# Minibinder variants against a RelE/StbE family toxin

The target is a bacterial addiction module toxin of the RelE/StbE family.

Target sequence: MLEPIYKTKFKKDLKLMEKRGKSIDKLKTVIRQLIEEKPLEAKYSDHPLKGNYADTRECHIEPDWLLVYLVKGDSITFVRTGSHSDLFK

Starting binder sequence: QPITEEEEDMNPDERTAMRLARAAARAFKAGASDELIEDLLRRAAEYLAKPGVSSVYYLMVMIALDVLDEARRRQ

Structure prediction before any mutation:
């Protein structure tokens, strides 16, 4: 069981997704599984991010709805969420 | 503790709820009882059930309550 940390930018990102009509319940389901350290189903395409981001991972709530998170010690940090365009522009 | 830009964007109910949720996080780190932590989170959830509140904050508090319940069952 990991301690969740929600970055300020993540919370702003989530408000934008809600404004766009995205199902927040889908995101909640994935976040709970990550906090409980349960394996994600293959459809979420969970994988490490490239580059200098040690322990940083990405998964897909929907094909173009990403969740970026970092696991360190007993904590999980939710860094960003949104479309590829939102996050990598 | 510095005031974040996020707090400037919250309505009063959201601010009160997040202050209670932060108090719950501090109580958790200090080793307070699960009953105190749950009480703080449920009070936060009451403020977030009001109209005009973003469901983002409700999501965060409900996840914290679910995690607390799971931890109690696992011991």
């Amino acid at each position: 069981m990991l301690e969740p940390i929600y970055k300020t930018k993540f919370k702003k990102d989530l408000k934008l997704m809600e404004k766009r009509g995205k199902s927040i319940d889908k995101l909640k389901t994935v976040i709970r599984q990550l906090i409980e350290e349960k394996p994600l189903e293959a459809k979420y395409s969970d994988h490490p991010l490239k580059g200098n981001y040690a322990d940083t991972r990405e998964c897909h709530i929907e094909p173009d709805w990403l969740l970026v998170y970092l696991v360190k010690g007993d904590s999980i940090t939710f860094v960003r969420t949104g479309s590829h365009s939102d996050l990598f522009k | 503790q510095p005031i974040t830009e996020e707090e400037e964007d919250m309505n009063p109910d959201e601010r009160t709820a997040m202050r209670l949720a932060r108090a719950a996080a501090r109580a958790f780190k200090a080793g307070a009882s699960d009953e105190l932590i749950e009480d703080l989170l449920r009070r936060a959830a009451e403020y977030l059930a009001k109209p005009g509140v973003s469901s983002v904050y409700y999501l965060m508090v409900m996840i914290a309550l679910d995690v607390l319940d799971e931890a109690r069952r696992r011991q």

All structures and binding outcomes here are computed, not measured.

## 1. M60->A

Q: What happens with M60->A, in the binder's third helix?

A: The candidate underperforms the starting design in silico. Alanine removes most of a flexible, nonpolar side chain, but neither design is placed reliably on the target, so contacts cannot explain the result.

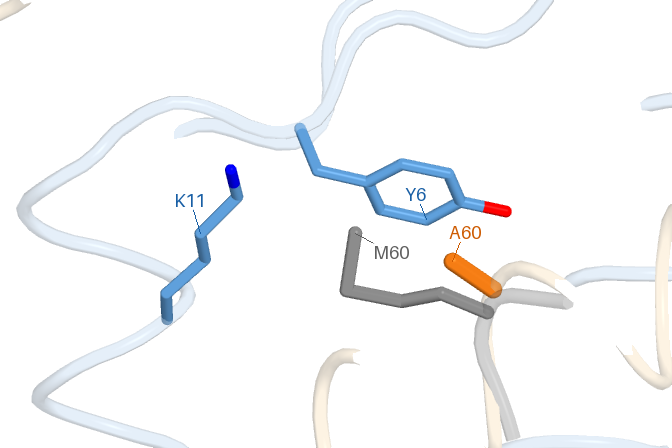
M60->A near target Y6 and K11, with the old side chain in gray, the new one in orange and target residues in blue. These views use one predicted model apiece and draw its polar contacts as dashes; a bond that most other predictions lack is treated as absent in the text.

## 2. M60->Y

Q: How does an aromatic ring fare there, with M60->Y?

A: It is disfavored by the calculation. The binding position remains uncertain, leaving no structural explanation, and methionine stays.

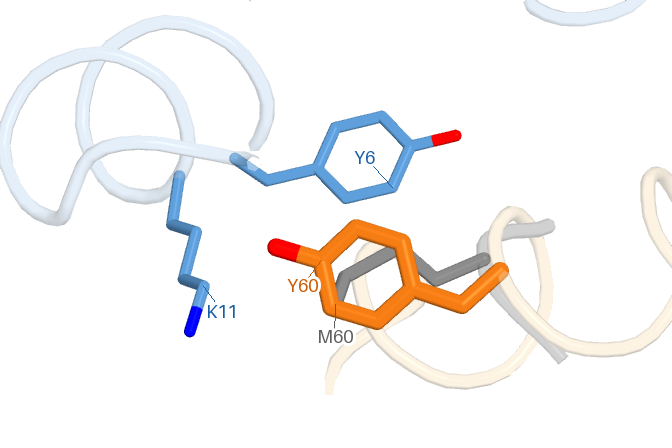
M60->Y beside target Y6 and K11.

## 3. V56->W

Q: What does V56->W do, one turn earlier in helix 3?

A: It is expected to hurt. A small branched side chain becomes a bulky double ring, with no dependable model of either complex to show the consequences.

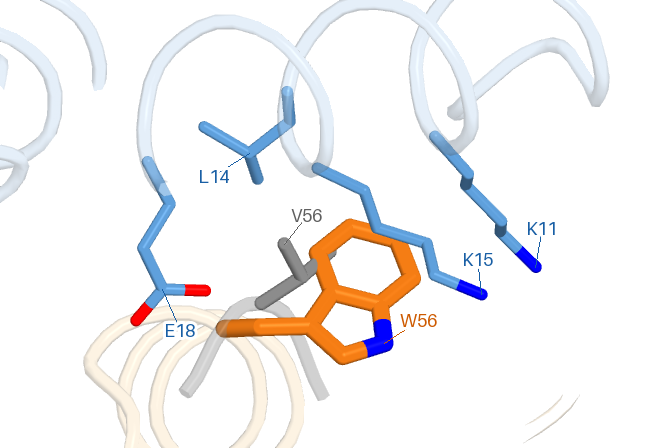
V56->W with target K11, L14, K15 and E18.

## 4. E6->Q and D66->R

Q: What comes of pairing E6->Q in a loop with D66->R in helix 3?

A: The result is a predicted loss. The edits remove two negative charges and add a positive one, but the binder's placement stays unresolved and neither edit can be singled out.

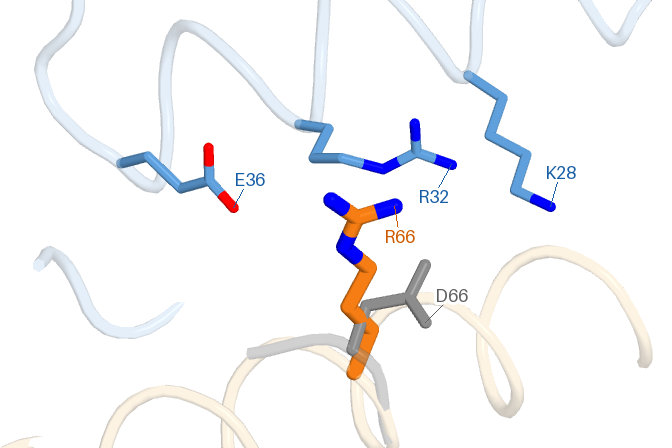
D66->R with target K28, R32 and E36.

## 5. Y57->Q and I63->D

Q: How do Y57->Q and I63->D, both in helix 3, compare with the start?

A: They give a poorer predicted binder. An aromatic and an aliphatic side chain become more polar, with no trustworthy contacts to interpret. The start remains the best design so far.

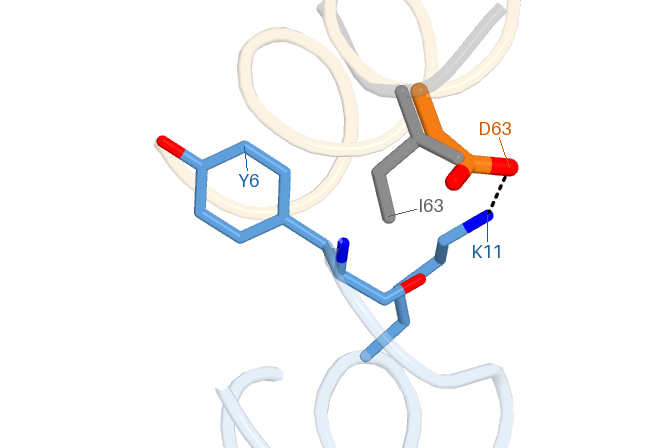
I63->D near target Y6 and K11, with the old binder overlaid on the new pose.

## 6. D66->E and V67->L

Q: What if two helix 3 neighbors each grow by a carbon, with D66->E and V67->L?

A: This candidate outperforms the start in silico, and both edits carry forward. The binder now takes a well-defined position. Its E66 forms salt bridges with target K28 and R32, while its L67 rests against target M1, I35 and E36. Glutamate's extra reach may suit the two basic residues, and leucine may add nonpolar contact, but their contributions are not separated.

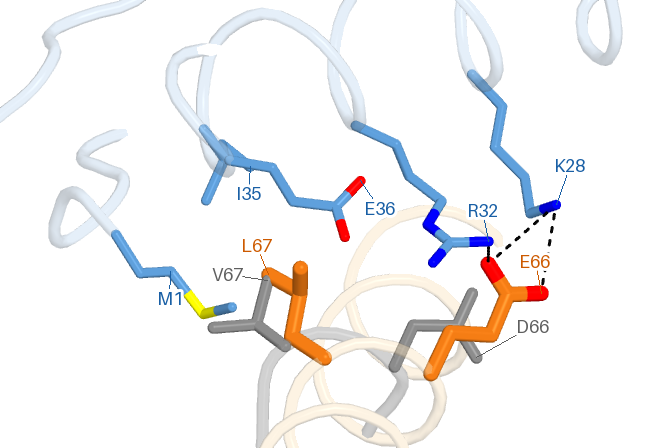
V67->L and D66->E among target M1, K28, R32, I35 and E36.

## 7. S55->L and I63->L

Q: What is the effect of S55->L and I63->L in helix 3?

A: The pair is disfavored relative to candidate 6. Beforehand, binder S55 hydrogen-bonds to target E18, and binder I63 lies against target K28 and I31. Afterward, the placement becomes uncertain again. Losing the hydroxyl, altering the branching at 63, or both could be responsible.

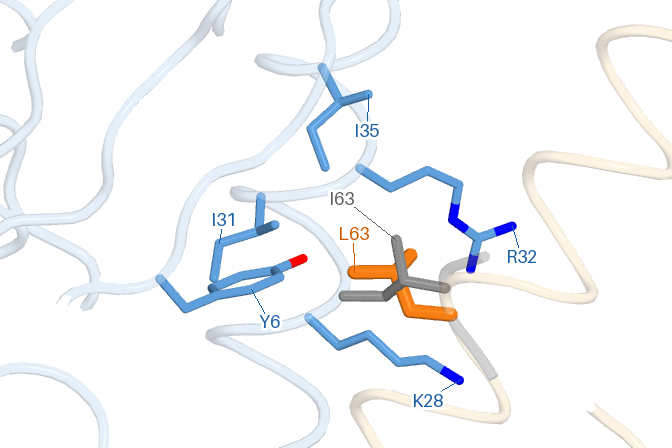
I63->L with target Y6, K28, I31, R32 and I35.

## 8. A25->I

Q: How does A25->I, in helix 1, fare?

A: It brings a large predicted gain and is kept. Alanine has no lasting contact with the target, whereas isoleucine reaches target M1 and P4, plausibly covering a nonpolar patch.

Nearby, binder R26 takes over from K29 in a salt bridge to target E3, and binder K29 now hydrogen-bonds to the backbone of target M1 and D74.

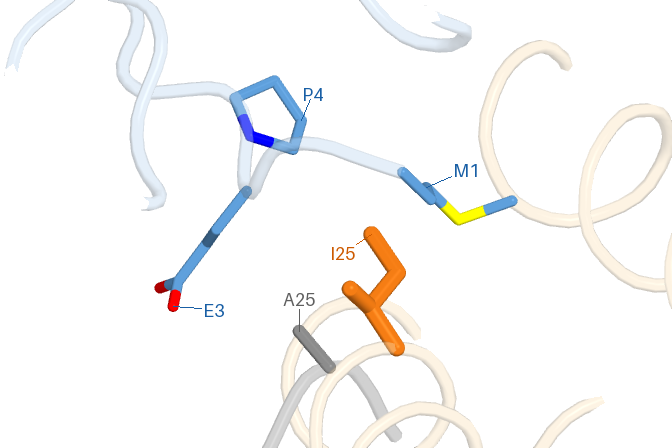
A25->I near target M1, E3 and P4, with the old binder overlaid on the new pose.

## 9. S55->L

Q: What does S55->L do on its own in helix 3?

A: It underperforms candidate 8 by a wide margin in silico. Leucine still touches target E18 but cannot donate the hydrogen bond that serine does. The target's carboxylate probably prefers a polar partner to a hydrocarbon.

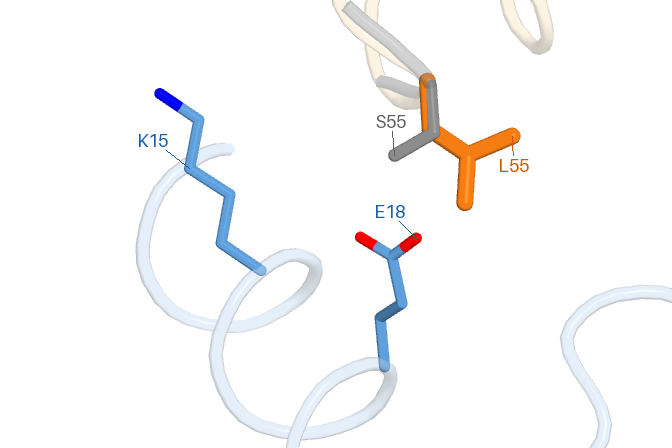
S55->L beside target K15 and E18.

## 10. M60->P and L67->V

Q: What follows from M60->P and L67->V, both in helix 3?

A: Together they are expected to hurt. Binder M60 touches target Y6 and K11, while proline touches target Y6, F10 and F78. At binder position 67, valine keeps target R32 and E36 but exchanges I35 for M1.

Although some contacts appear elsewhere, binder S55 loses its hydrogen bond to target E18, and binder V56 leaves target K11 and K15. Proline lacks a backbone amide hydrogen and may distort the helix, though it is not tested alone.

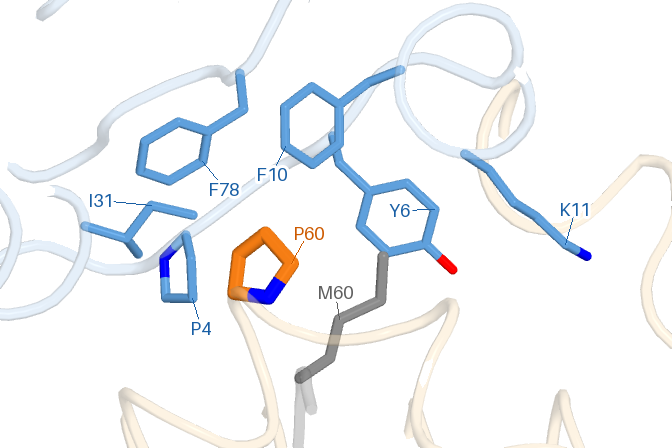
M60->P with target P4, Y6, F10, K11, I31 and F78.

## 11. E5->K and S54->Q

Q: How do the loop edits E5->K and S54->Q perform?

A: The calculation strongly disfavors them. Neither original residue contacts the target consistently, nor does the new lysine, but the glutamine hydrogen-bonds to target K15.

The binder shifts, gaining helix 3 contacts with target L27 and M1. Meanwhile, binder I25, R26 and K29 lose their respective links to target P4, E3 and the M1 backbone. These helix 1 losses may outweigh the additions.

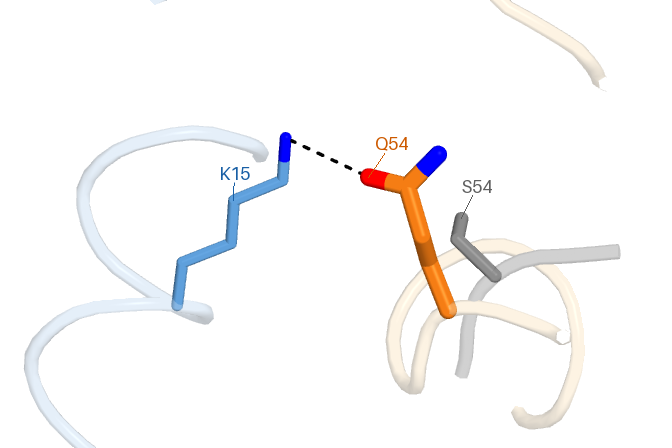
S54->Q next to target K15.

## 12. L65->K and L67->V

Q: What happens in helix 3 when L67->V is combined with L65->K?

A: The candidate is a better predicted binder than candidate 8 and becomes the best design so far. Binder position 65 has no persistent target contact with either side chain, so lysine may simply suit exposure to water. Binder V67 retains leucine's contacts with target R32, I35 and E36 and adds M1.

Binder E6, D9 and F28 also settle against target K7, T8 and M1, respectively. Binder E70 loses a salt bridge to target R32 but escapes a close like-charge approach to E36. Neither edit can be credited alone.

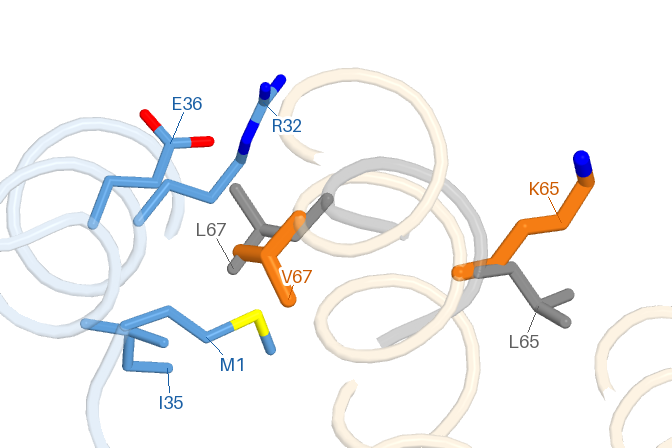
L67->V and L65->K, shown with target M1, R32, I35 and E36.

## 13. S54->Y and E70->N

Q: What about S54->Y in the loop with E70->N in helix 3?

A: This is a predicted loss. Binder S54 grazes target K15, and tyrosine finds no regular partner. Binder E70 touches target E36 and forms a salt bridge with K38, whereas asparagine only hydrogen-bonds to E36. The missing charge pair may matter, as may contacts lost elsewhere with target T8 and K11.

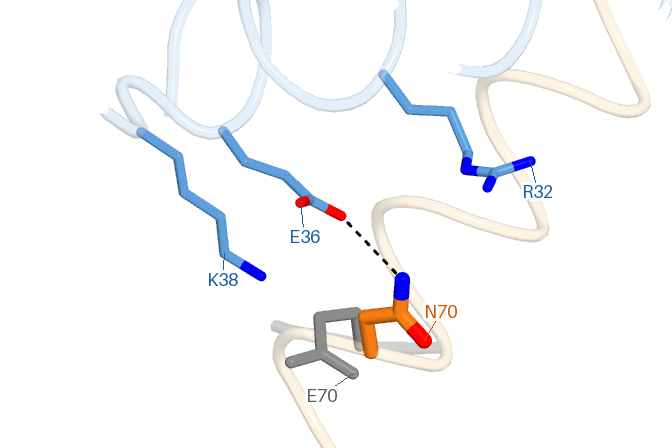
E70->N with target R32, E36 and K38.

## 14. S54->Y and E66->Q

Q: How does S54->Y fare alongside the helix 3 edit E66->Q?

A: The candidate underperforms in silico. This time, tyrosine replaces serine's faint contact with target K15 by lying against and hydrogen-bonding to target E18. Neutral glutamine hydrogen-bonds to target R32 but gives up glutamate's salt bridges to both K28 and R32. That suggests charge matters at 66, although the edit is not isolated.

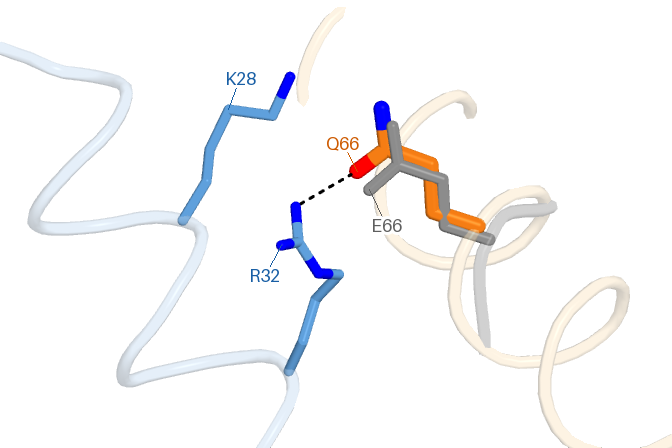
E66->Q beside target K28 and R32.

## 15. V67->W and E70->Q

Q: What do V67->W and E70->Q do in helix 3?

A: They produce a much poorer predicted binder. Tryptophan leaves valine's site on target R32, I35 and E36 to lie along target M1 through P4, hydrogen-bonding to the L2 backbone. Its rings may be too large for the original site.

Binder Q70 hydrogen-bonds to target E36 but lacks the salt bridge to K38. Binder E6 also loses its links to target K7 and K11, so several changes could contribute.

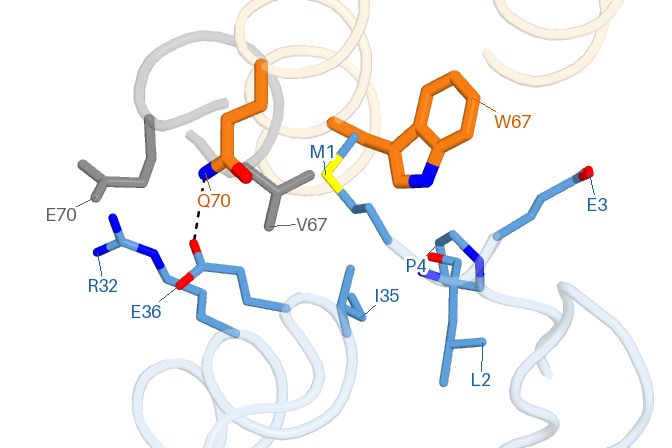
V67->W and E70->Q with target M1, L2, E3, P4, R32, I35 and E36.

## 16. V67->M

Q: How does V67->M alone compare at this helix 3 position?

A: It is a large predicted loss. Methionine touches the same target residues as valine, M1, R32, I35 and E36, so the contacts do not explain the difference. A longer, more flexible chain may fit less snugly.

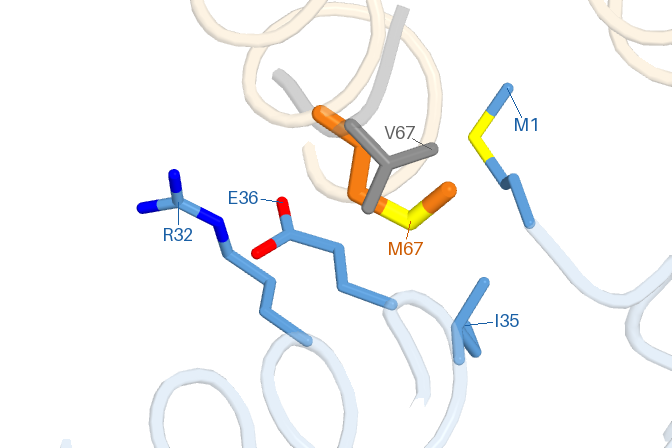
V67->M among target M1, R32, I35 and E36.

## What this target wants from a binder

Candidate 12 is the overall best and a far better predicted binder than the start. It carries A25->I, L65->K and D66->E, with position 67 back to its original valine.

Final binder sequence: QPITEEEEDMNPDERTAMRLARAAIRAFKAGASDELIEDLLRRAAEYLAKPGVSSVYYLMVMIAKEVLDEARRRQ

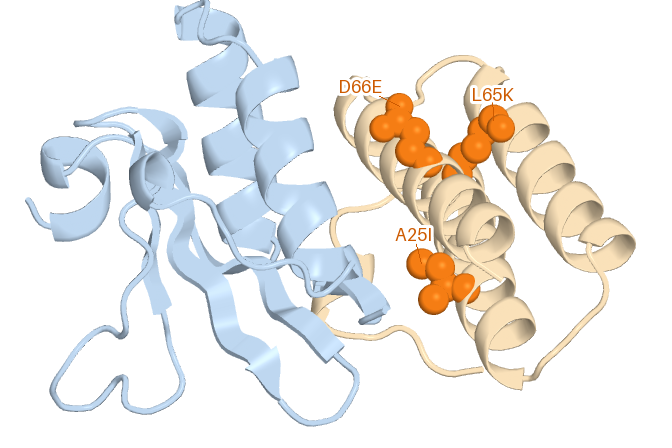
The final complex, with the target in pale blue, the binder in pale orange and side chains that differ from the start as orange spheres.

The predictions favor a nonpolar face on binder helix 3, where V56, L59, M60, I63 and V67 meet a target surface including Y6, F10, L14, I24, I31 and I35. Valine and leucine at 67 both appear in favored designs. On binder helix 1, isoleucine at 25, reaching target M1 and P4, gives the clearest predicted gain from a single edit.

Around this face, the favored design complements the target's charges. Binder E66 pairs with target K28 and R32, while binder E6, D9 and E70 pair with target K7, K11 and K38, respectively. Binder R22 and R26 meet target E3. Serine is preferred to leucine at binder position 55, near target E18.

The calculations argue against leucine at binder position 55, tryptophan at 56, alanine or tyrosine at 60, and methionine at 67. Proline at 60, tryptophan at 67 and neutral amides at 66 or 70 are also disfavored, though that evidence comes only from paired edits.